Scientist: The target is a DUF469 domain-containing protein from the PVC group. Its site combines a glycine-rich strand, exposed tryptophans and scattered acidic side chains. How does a small protein cover greasy rings and bare backbone while accommodating those charges?

The target sequence is: MKKRLRKKLHRVEFAVRGVSVRASFTRHLDSTEFDRFTDGFIEEAIEARALWFGGGGHPAKGWEGVIEPRTGDTTIRQEDLEWVRAWLRERTEVDSFEISEPWDLWYGKNPFDEEPQPEA

The starting design, a 69-residue minibinder, is: PPIELSYEERVSIVKKIFSEAKSADEAREALEEFIDENNLTEDTIELLYAILRAIITVKKYSTFHFNKQ

Folding the sequences together gives this model.
């Protein structure tokens, strides 16, 4: 497959392998608290490692999103994942979190879609 | 010269495309058409795709946040 076609189709060196992340909280967060948590995550855990994140909250379901690698990388470095995990562990409002195995964000299936909802 | 979209413009465009699409494939095609019709910076194109990937992936989204770059 030619380089131009691989880039257009997001294959090989242009594939994006990211991870899904989800978290539950020790209590109900109002919308301001939820936004502040998410913005803090982006600034301190994600942008600090030159990663990309999109996601946030659902009032009934908790917090979920995707993390993408640095520009130029095809997957997320282990030291960056460890930084993200450490940030989440230090949050007193976080009851639990899960980071998925790497998956292809264009052609793969979100690993969390095949799992039952966490028990209340 | 190539156009760079603001954070708010990027999010708004992708949300509109997603809301009007009947499937993830249709949303991808619509975004490709938007990109082809506009002379956008490469960074803008990549950020638009990243936003779409996030919206397609997260099933229950009432409030989305993205990197502001």
């Amino acid at each position: 497959m030619k380089k131009r076609l691989r880039k257009k189709l997001h294959r090989v060196e242009f594939a994006v392998r990211g991870v899904s992340v989800r978290a539950s909280f020790t209590r109900h967060l109002d919308s301001t608290e939820f936004d502040r948590f998410t913005d803090g995550f982006i600034e301190e855990a994600i942008e600090a490692r030159a990663l990309w994140f999109g996601g946030g909250g659902h009032p009934a379901k908790g917090w979920e999103g995707v993390i993408e690698p640095r520009t130029g990388d095809t997957t997320i470095r282990q030291e960056d994942l460890e930084w993200v995990r450490a940030w989440l562990r230090e949050r007193t409002e976080v009851d639990s979190f899960e980071i998925s195995e790497p998956w292809d964000l264009w052609y793969g299936k979100n690993p969390f879609d095949e799992e039952p909802q966490p028990e209340a | 010269p190539p156009i760079e979209l603001s954070y708010e413009e990027r999010v708004s465009i992708v949300k509109k495309i997603f809301s009007e699409a009947k499937s993830a494939d249709e949303a991808r095609e619509a975004l490709e058409e938007f990109i082809d019709e506009n002379n956008l910076t490469e960074d803008t194109i990549e950020l638009l795709y990243a936003i779409l990937r996030a919206i397609i992936t997260v099933k229950k989204y009432s409030t989305f946040h993205f990197n502001k770059q």

Colleague: It lays its third helix across target W52 and W106, and pairs a short strand near its C-terminus with the target's backbone around G55. The structures are computed, and every effect on binding is a judgment from a prediction model's assessment of the interface, with nothing measured. Each variant is compared with the incumbent, the best design so far.

Scientist: Binder T63, in the loop before that strand, makes a backbone hydrogen bond with target G57. Would T63F tighten or loosen the predicted grip?

Colleague: Loosen it. The phenylalanine only grazes target G55, G56 and G57, and the backbone bond goes, as does binder H65's hydrogen bond to target D35. The ring may disturb the pairing while finding little to cover.

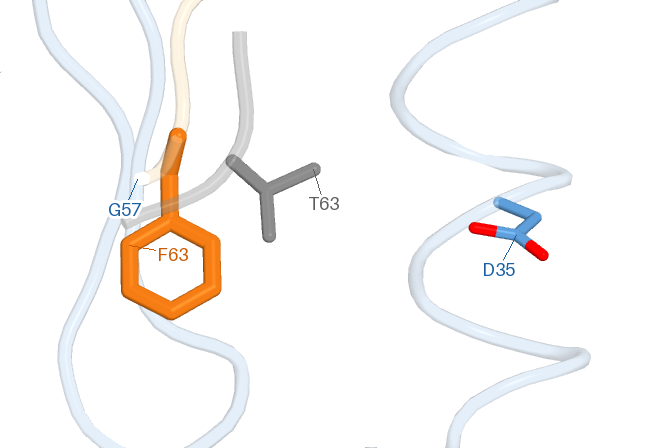
T63F near target D35 and G57, with the old side chain gray, the new one orange and target residues blue. Throughout, dashed lines are the polar contacts of just the one model drawn; only those that persist from model to model count as bonds in the text.

Scientist: Y49, on the binder's third helix, rests against target H10 and W106. Is Y49D likely to strengthen binding?

Colleague: No, it probably weakens it greatly. The model cannot place this variant reliably. A short, charged aspartate is presumably a poor substitute for a broad ring beside tryptophan.

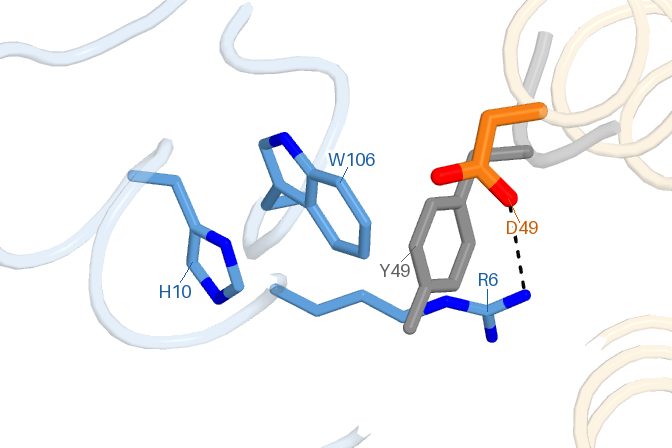
Y49D with target R6, H10 and W106.

Scientist: On the same helix, R53 touches target V16, L105 and W106 and forms a salt bridge with target E68. Binder loop residue K59 has no consistent partner. Sort R53K with K59Q into a bin: stronger binder, weaker binder or no change.

Colleague: Much weaker binder, by prediction, with no dependable bound structure. Lysine keeps the charge but lacks arginine's flat guanidinium group, which might matter here. The edits come together, though, so neither can take the blame alone.

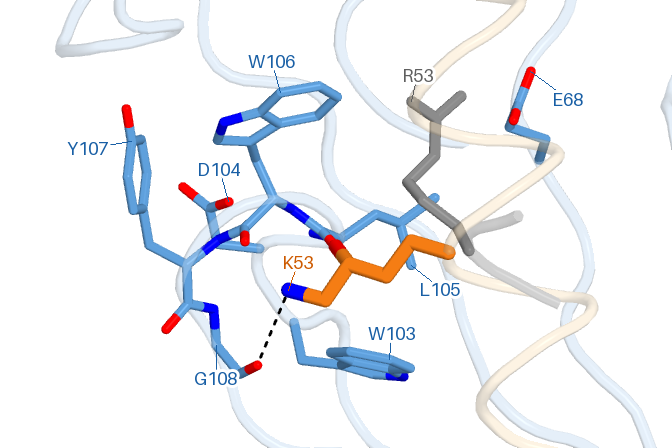
R53K among target E68, L105 and W106.

Scientist: Binder K60, also in the loop, just brushes target K61. What is the expected binding outcome of K60F?

Colleague: Probably greatly diminished binding. Its placement becomes uncertain, and the lysine's faint contact doesn't explain why.

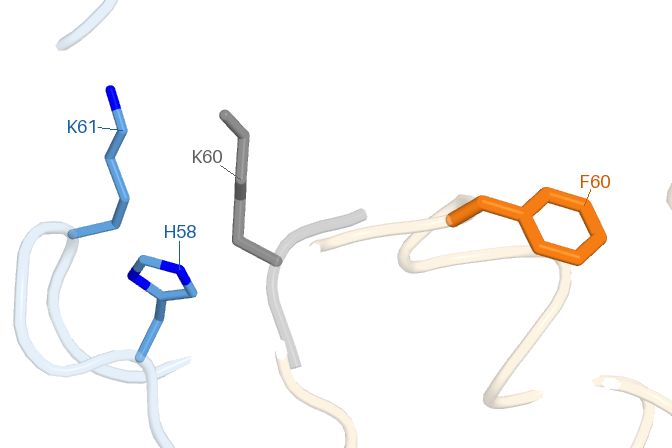
K60F, superimposed on the incumbent's pose, near target H58 and K61.

Scientist: R28, on the binder's second helix, leans on target W106. Imagine a version differing only by R28Y. How would its affinity compare?

Colleague: Far lower predicted affinity. Tyrosine still meets target W106, and some contacts appear elsewhere, but binder Y49 loses target H10, binder T63 loses its bond to target G57, and binder F64 leaves target G55. The ring may shift how the whole binder sits.

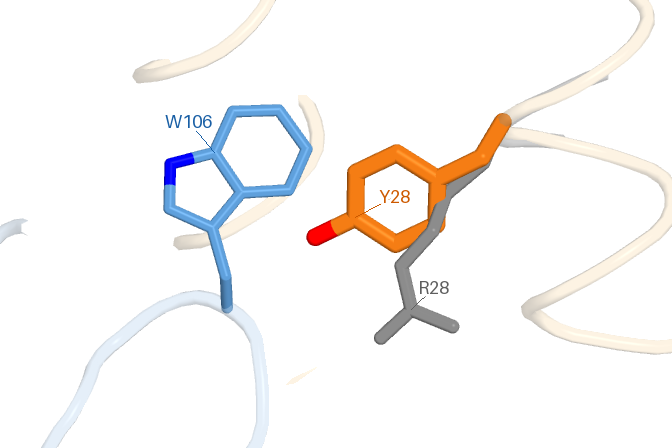
R28Y beside target W106.

Scientist: A54, on the binder's third helix, sits against target W52 and G54. Would A54E tighten or loosen the grip?

Colleague: Loosen it severely, the model suggests, and no convincing complex emerges. Alanine lets a helix approach a strand closely. Glutamate probably crowds that space and brings negative charge near target E68.

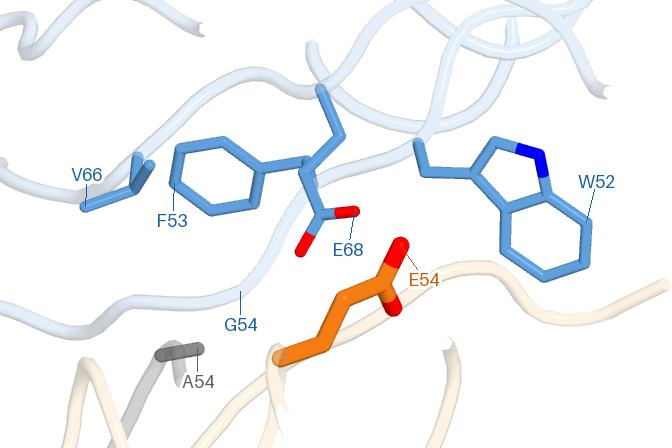
A54E with target W52, G54, V66 and E68.

Scientist: One turn along, binder T57 contacts target V66, W103 and N110. Is T57Y likely to strengthen binding?

Colleague: No, it probably weakens it sharply. The binder finds no trustworthy position. I infer that a spot suited to compact threonine has too little room for tyrosine.

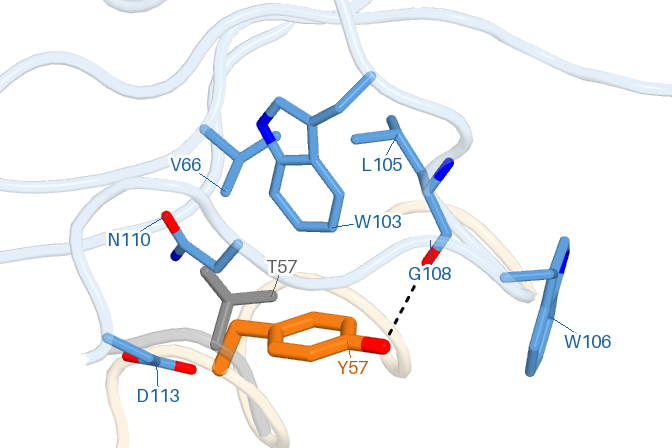
T57Y amid target V66, W103, L105 and N110.

Scientist: Binder S62, in the loop, has no regular contact, while F66, on the binder's strand, covers target W52 and G54. Which bin for S62G with F66R?

Colleague: Much weaker binder in the prediction, again without a reliable arrangement. Arginine replaces a nonpolar ring with a charge, and glycine may make the loop floppier. Either or both could be responsible.

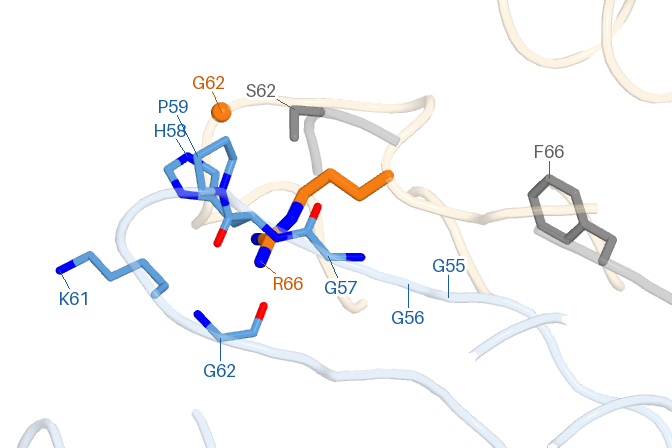
The S62G and F66R variant, superimposed on the incumbent's pose, near target G55, G56, G57 and H58.

Scientist: V58, at the end of the binder's third helix, touches target E64 and G65. What outcome is expected for V58L?

Colleague: Probably improved binding, so this becomes the incumbent. Leucine keeps both contacts. Binder K60 gains a backbone hydrogen bond to target K61, and binder Y61 a hydrogen bond to target E64, though binder F64 loses target G55. Leucine's longer reach and greater liking for helices may settle the adjoining loop.

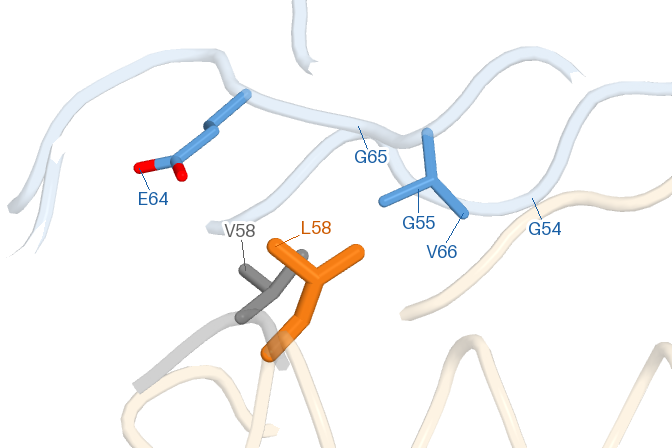
V58L against target E64, G65 and V66.

Scientist: With L58 in place, binder T63 still bonds to the backbone of target G57. Imagine T63F on this background. How would affinity compare?

Colleague: Far lower than the incumbent's, as modelled. The ring again merely skims the target's glycines. Despite gains elsewhere, including a salt bridge from binder K59 to target D113, binder K60 and Y61 lose their hold on target K61. On both backgrounds, phenylalanine seems to fit this loop poorly.

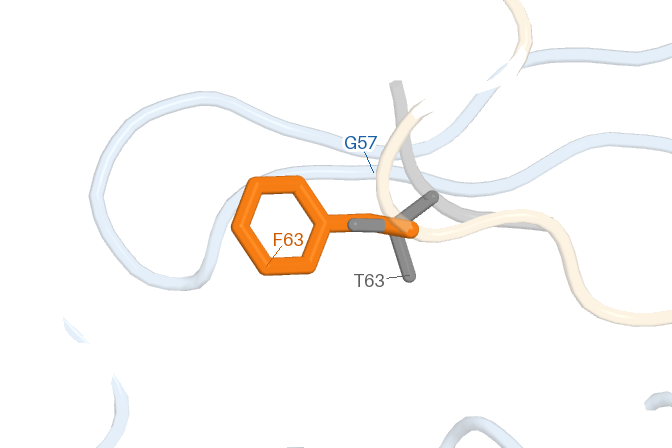
T63F beside target G57.

Scientist: E32, on the binder's second helix, lies against target K8. Would E32D tighten or loosen the grip?

Colleague: Tighten it, by prediction, and the edit joins V58L in the incumbent. The shorter aspartate only brushes target K8 and H10. Binder E42 loses its salt bridge to target K7, and binder K60 its bond to target K61. The contacts don't account for the gain.

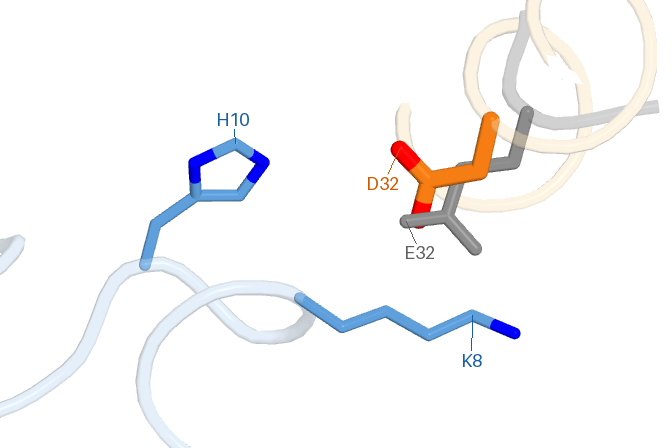
E32D near target K8 and H10.

Scientist: Binder L58 still rests on target E64 and G65. Is L58K likely to strengthen binding?

Colleague: No, it probably weakens it drastically, leaving no credible docking. The nearby target E64 might look like a partner for lysine, but both valine and leucine work here, which suggests a sheltered nonpolar contact where a charge is costly.

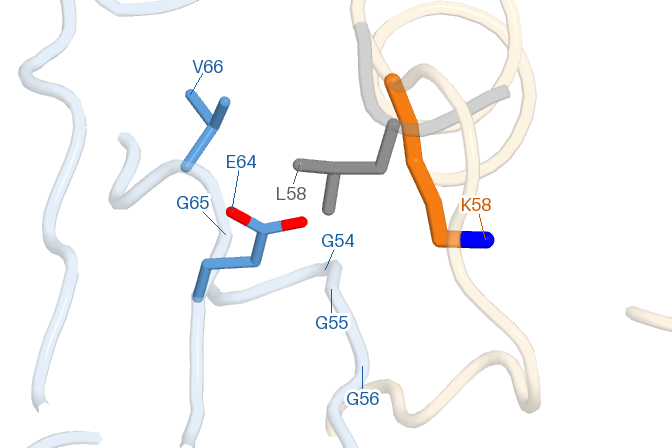
L58K with target G54, E64, G65 and V66.

Scientist: L47, on the binder's third helix, hardly reaches target W52, and F64, on its strand, only grazes target G55. Which bin for L47Q with F64Y?

Colleague: Stronger binder, as computed, and both edits carry forward. Glutamine settles against target W52. Tyrosine spreads over target G55, G56, G57 and E64, and hydrogen-bonds to that glutamate. Binder D43 gains a salt bridge with target R70, and binder E46 a bond to the backbone of target T71, while binder T63's backbone bond is among the losses. Glycines leave a flat surface that plausibly suits a ring, but the credit belongs to the pair.

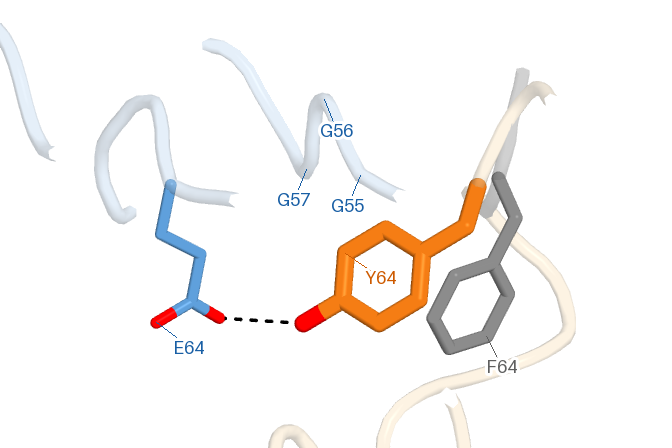
F64Y over target G55, G56, G57 and E64.

Scientist: Back to binder T57, still touching target V66, W103 and N110. What is the expected outcome of T57I?

Colleague: Probably diminished binding. Isoleucine keeps target V66 and W103 but trades N110 for L105, and the recent contacts of binder D43 and E46 vanish. As with tyrosine, extra bulk may be the trouble, here perhaps nudging the helix. Losing threonine's hydroxyl could also matter.

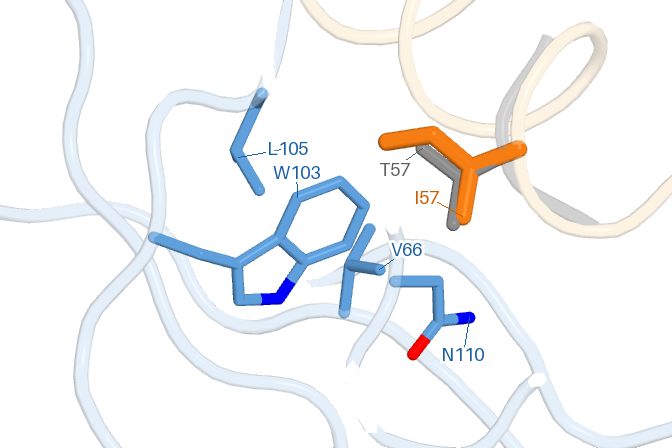
T57I among target V66, W103, L105 and N110.

Scientist: N67, just past the binder's strand, touches target E47 and W52 and hydrogen-bonds to the backbone of target L51 and F53. Imagine only N67E changes. How would affinity compare?

Colleague: Far lower predicted affinity, with the bound position in doubt. Asparagine's amide can both donate and accept hydrogen bonds. Glutamate is longer, cannot donate through its side chain, and may be repelled by target E47.

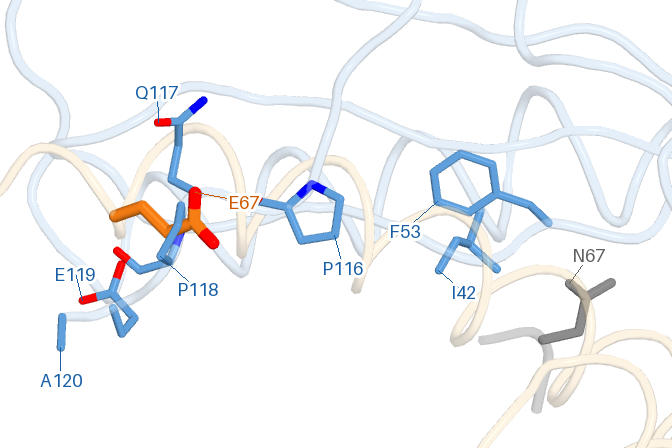
N67E, superimposed on the incumbent's pose, with target I42, F53 and the target's C-terminal tail.

Scientist: I56, on the binder's third helix, has no lasting contact with the target. Would I56L tighten or loosen the grip?

Colleague: Neither, likely, so the incumbent keeps isoleucine. Leucine does reach target W106, but that ring already has several binder neighbours, and another may add little.

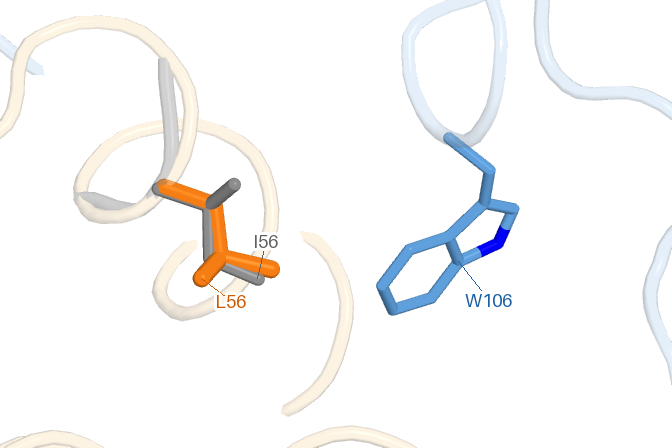
I56L next to target W106.

Scientist: Binder R28 now lies against target W106 and Y107, and hydrogen-bonds to that tyrosine. Is R28H likely to strengthen binding?

Colleague: No, it probably weakens it considerably, and the model settles on no clear complex. Together with R28Y, this suggests that a ring cannot replace arginine's long, flexible, positively charged side chain here.

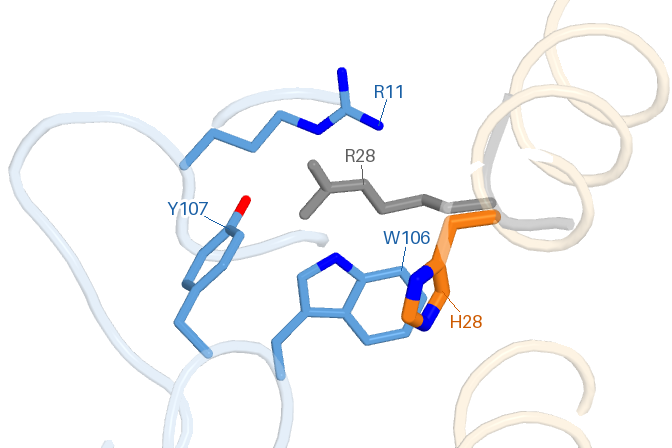
R28H, superimposed on the incumbent's pose, near target R11, W106 and Y107.

Scientist: Which design comes out best overall?

Colleague: The one carrying E32D, L47Q, V58L and F64Y. Its predicted binding is far better than the starting design's, and its interface is modelled with confidence.

Its sequence is: PPIELSYEERVSIVKKIFSEAKSADEAREALDEFIDENNLTEDTIEQLYAILRAIITLKKYSTYHFNKQ

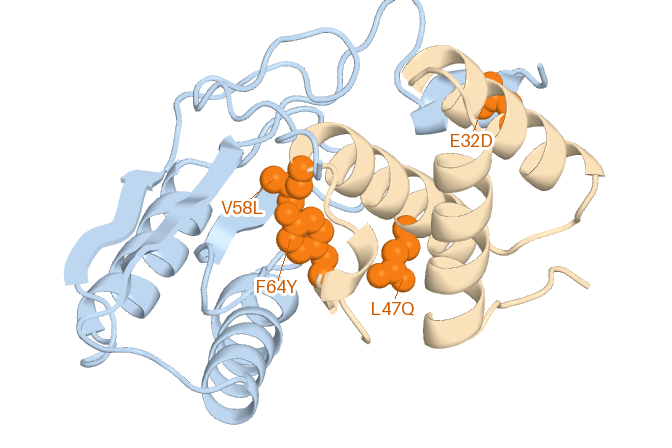
The final complex, with the target pale blue, the binder pale orange and side chains that differ from the start as orange spheres.

Scientist: So what does this target want from a binder?

Colleague: Around target W106, the predictions favor long or broad side chains: binder R28, Y49 and R53, the last also pairing with target E68. Where the third helix crosses the target's strands, they favor a close fit, with small A54, compact T57 and nonpolar L58.

Along the target's glycine-rich strand, the favored design has aromatic Y64 and F66, backbone pairing through H65, and N67 bonding to the target's backbone. Support for R53, F66, and Y64 with Q47 comes only from paired edits, and the preference for D32 is unexplained.

The predictions argue against introducing charge at binder positions 49, 54, 58 and 67, enlarging 57, putting rings at 28, and placing phenylalanine at 60 or 63 in the loop.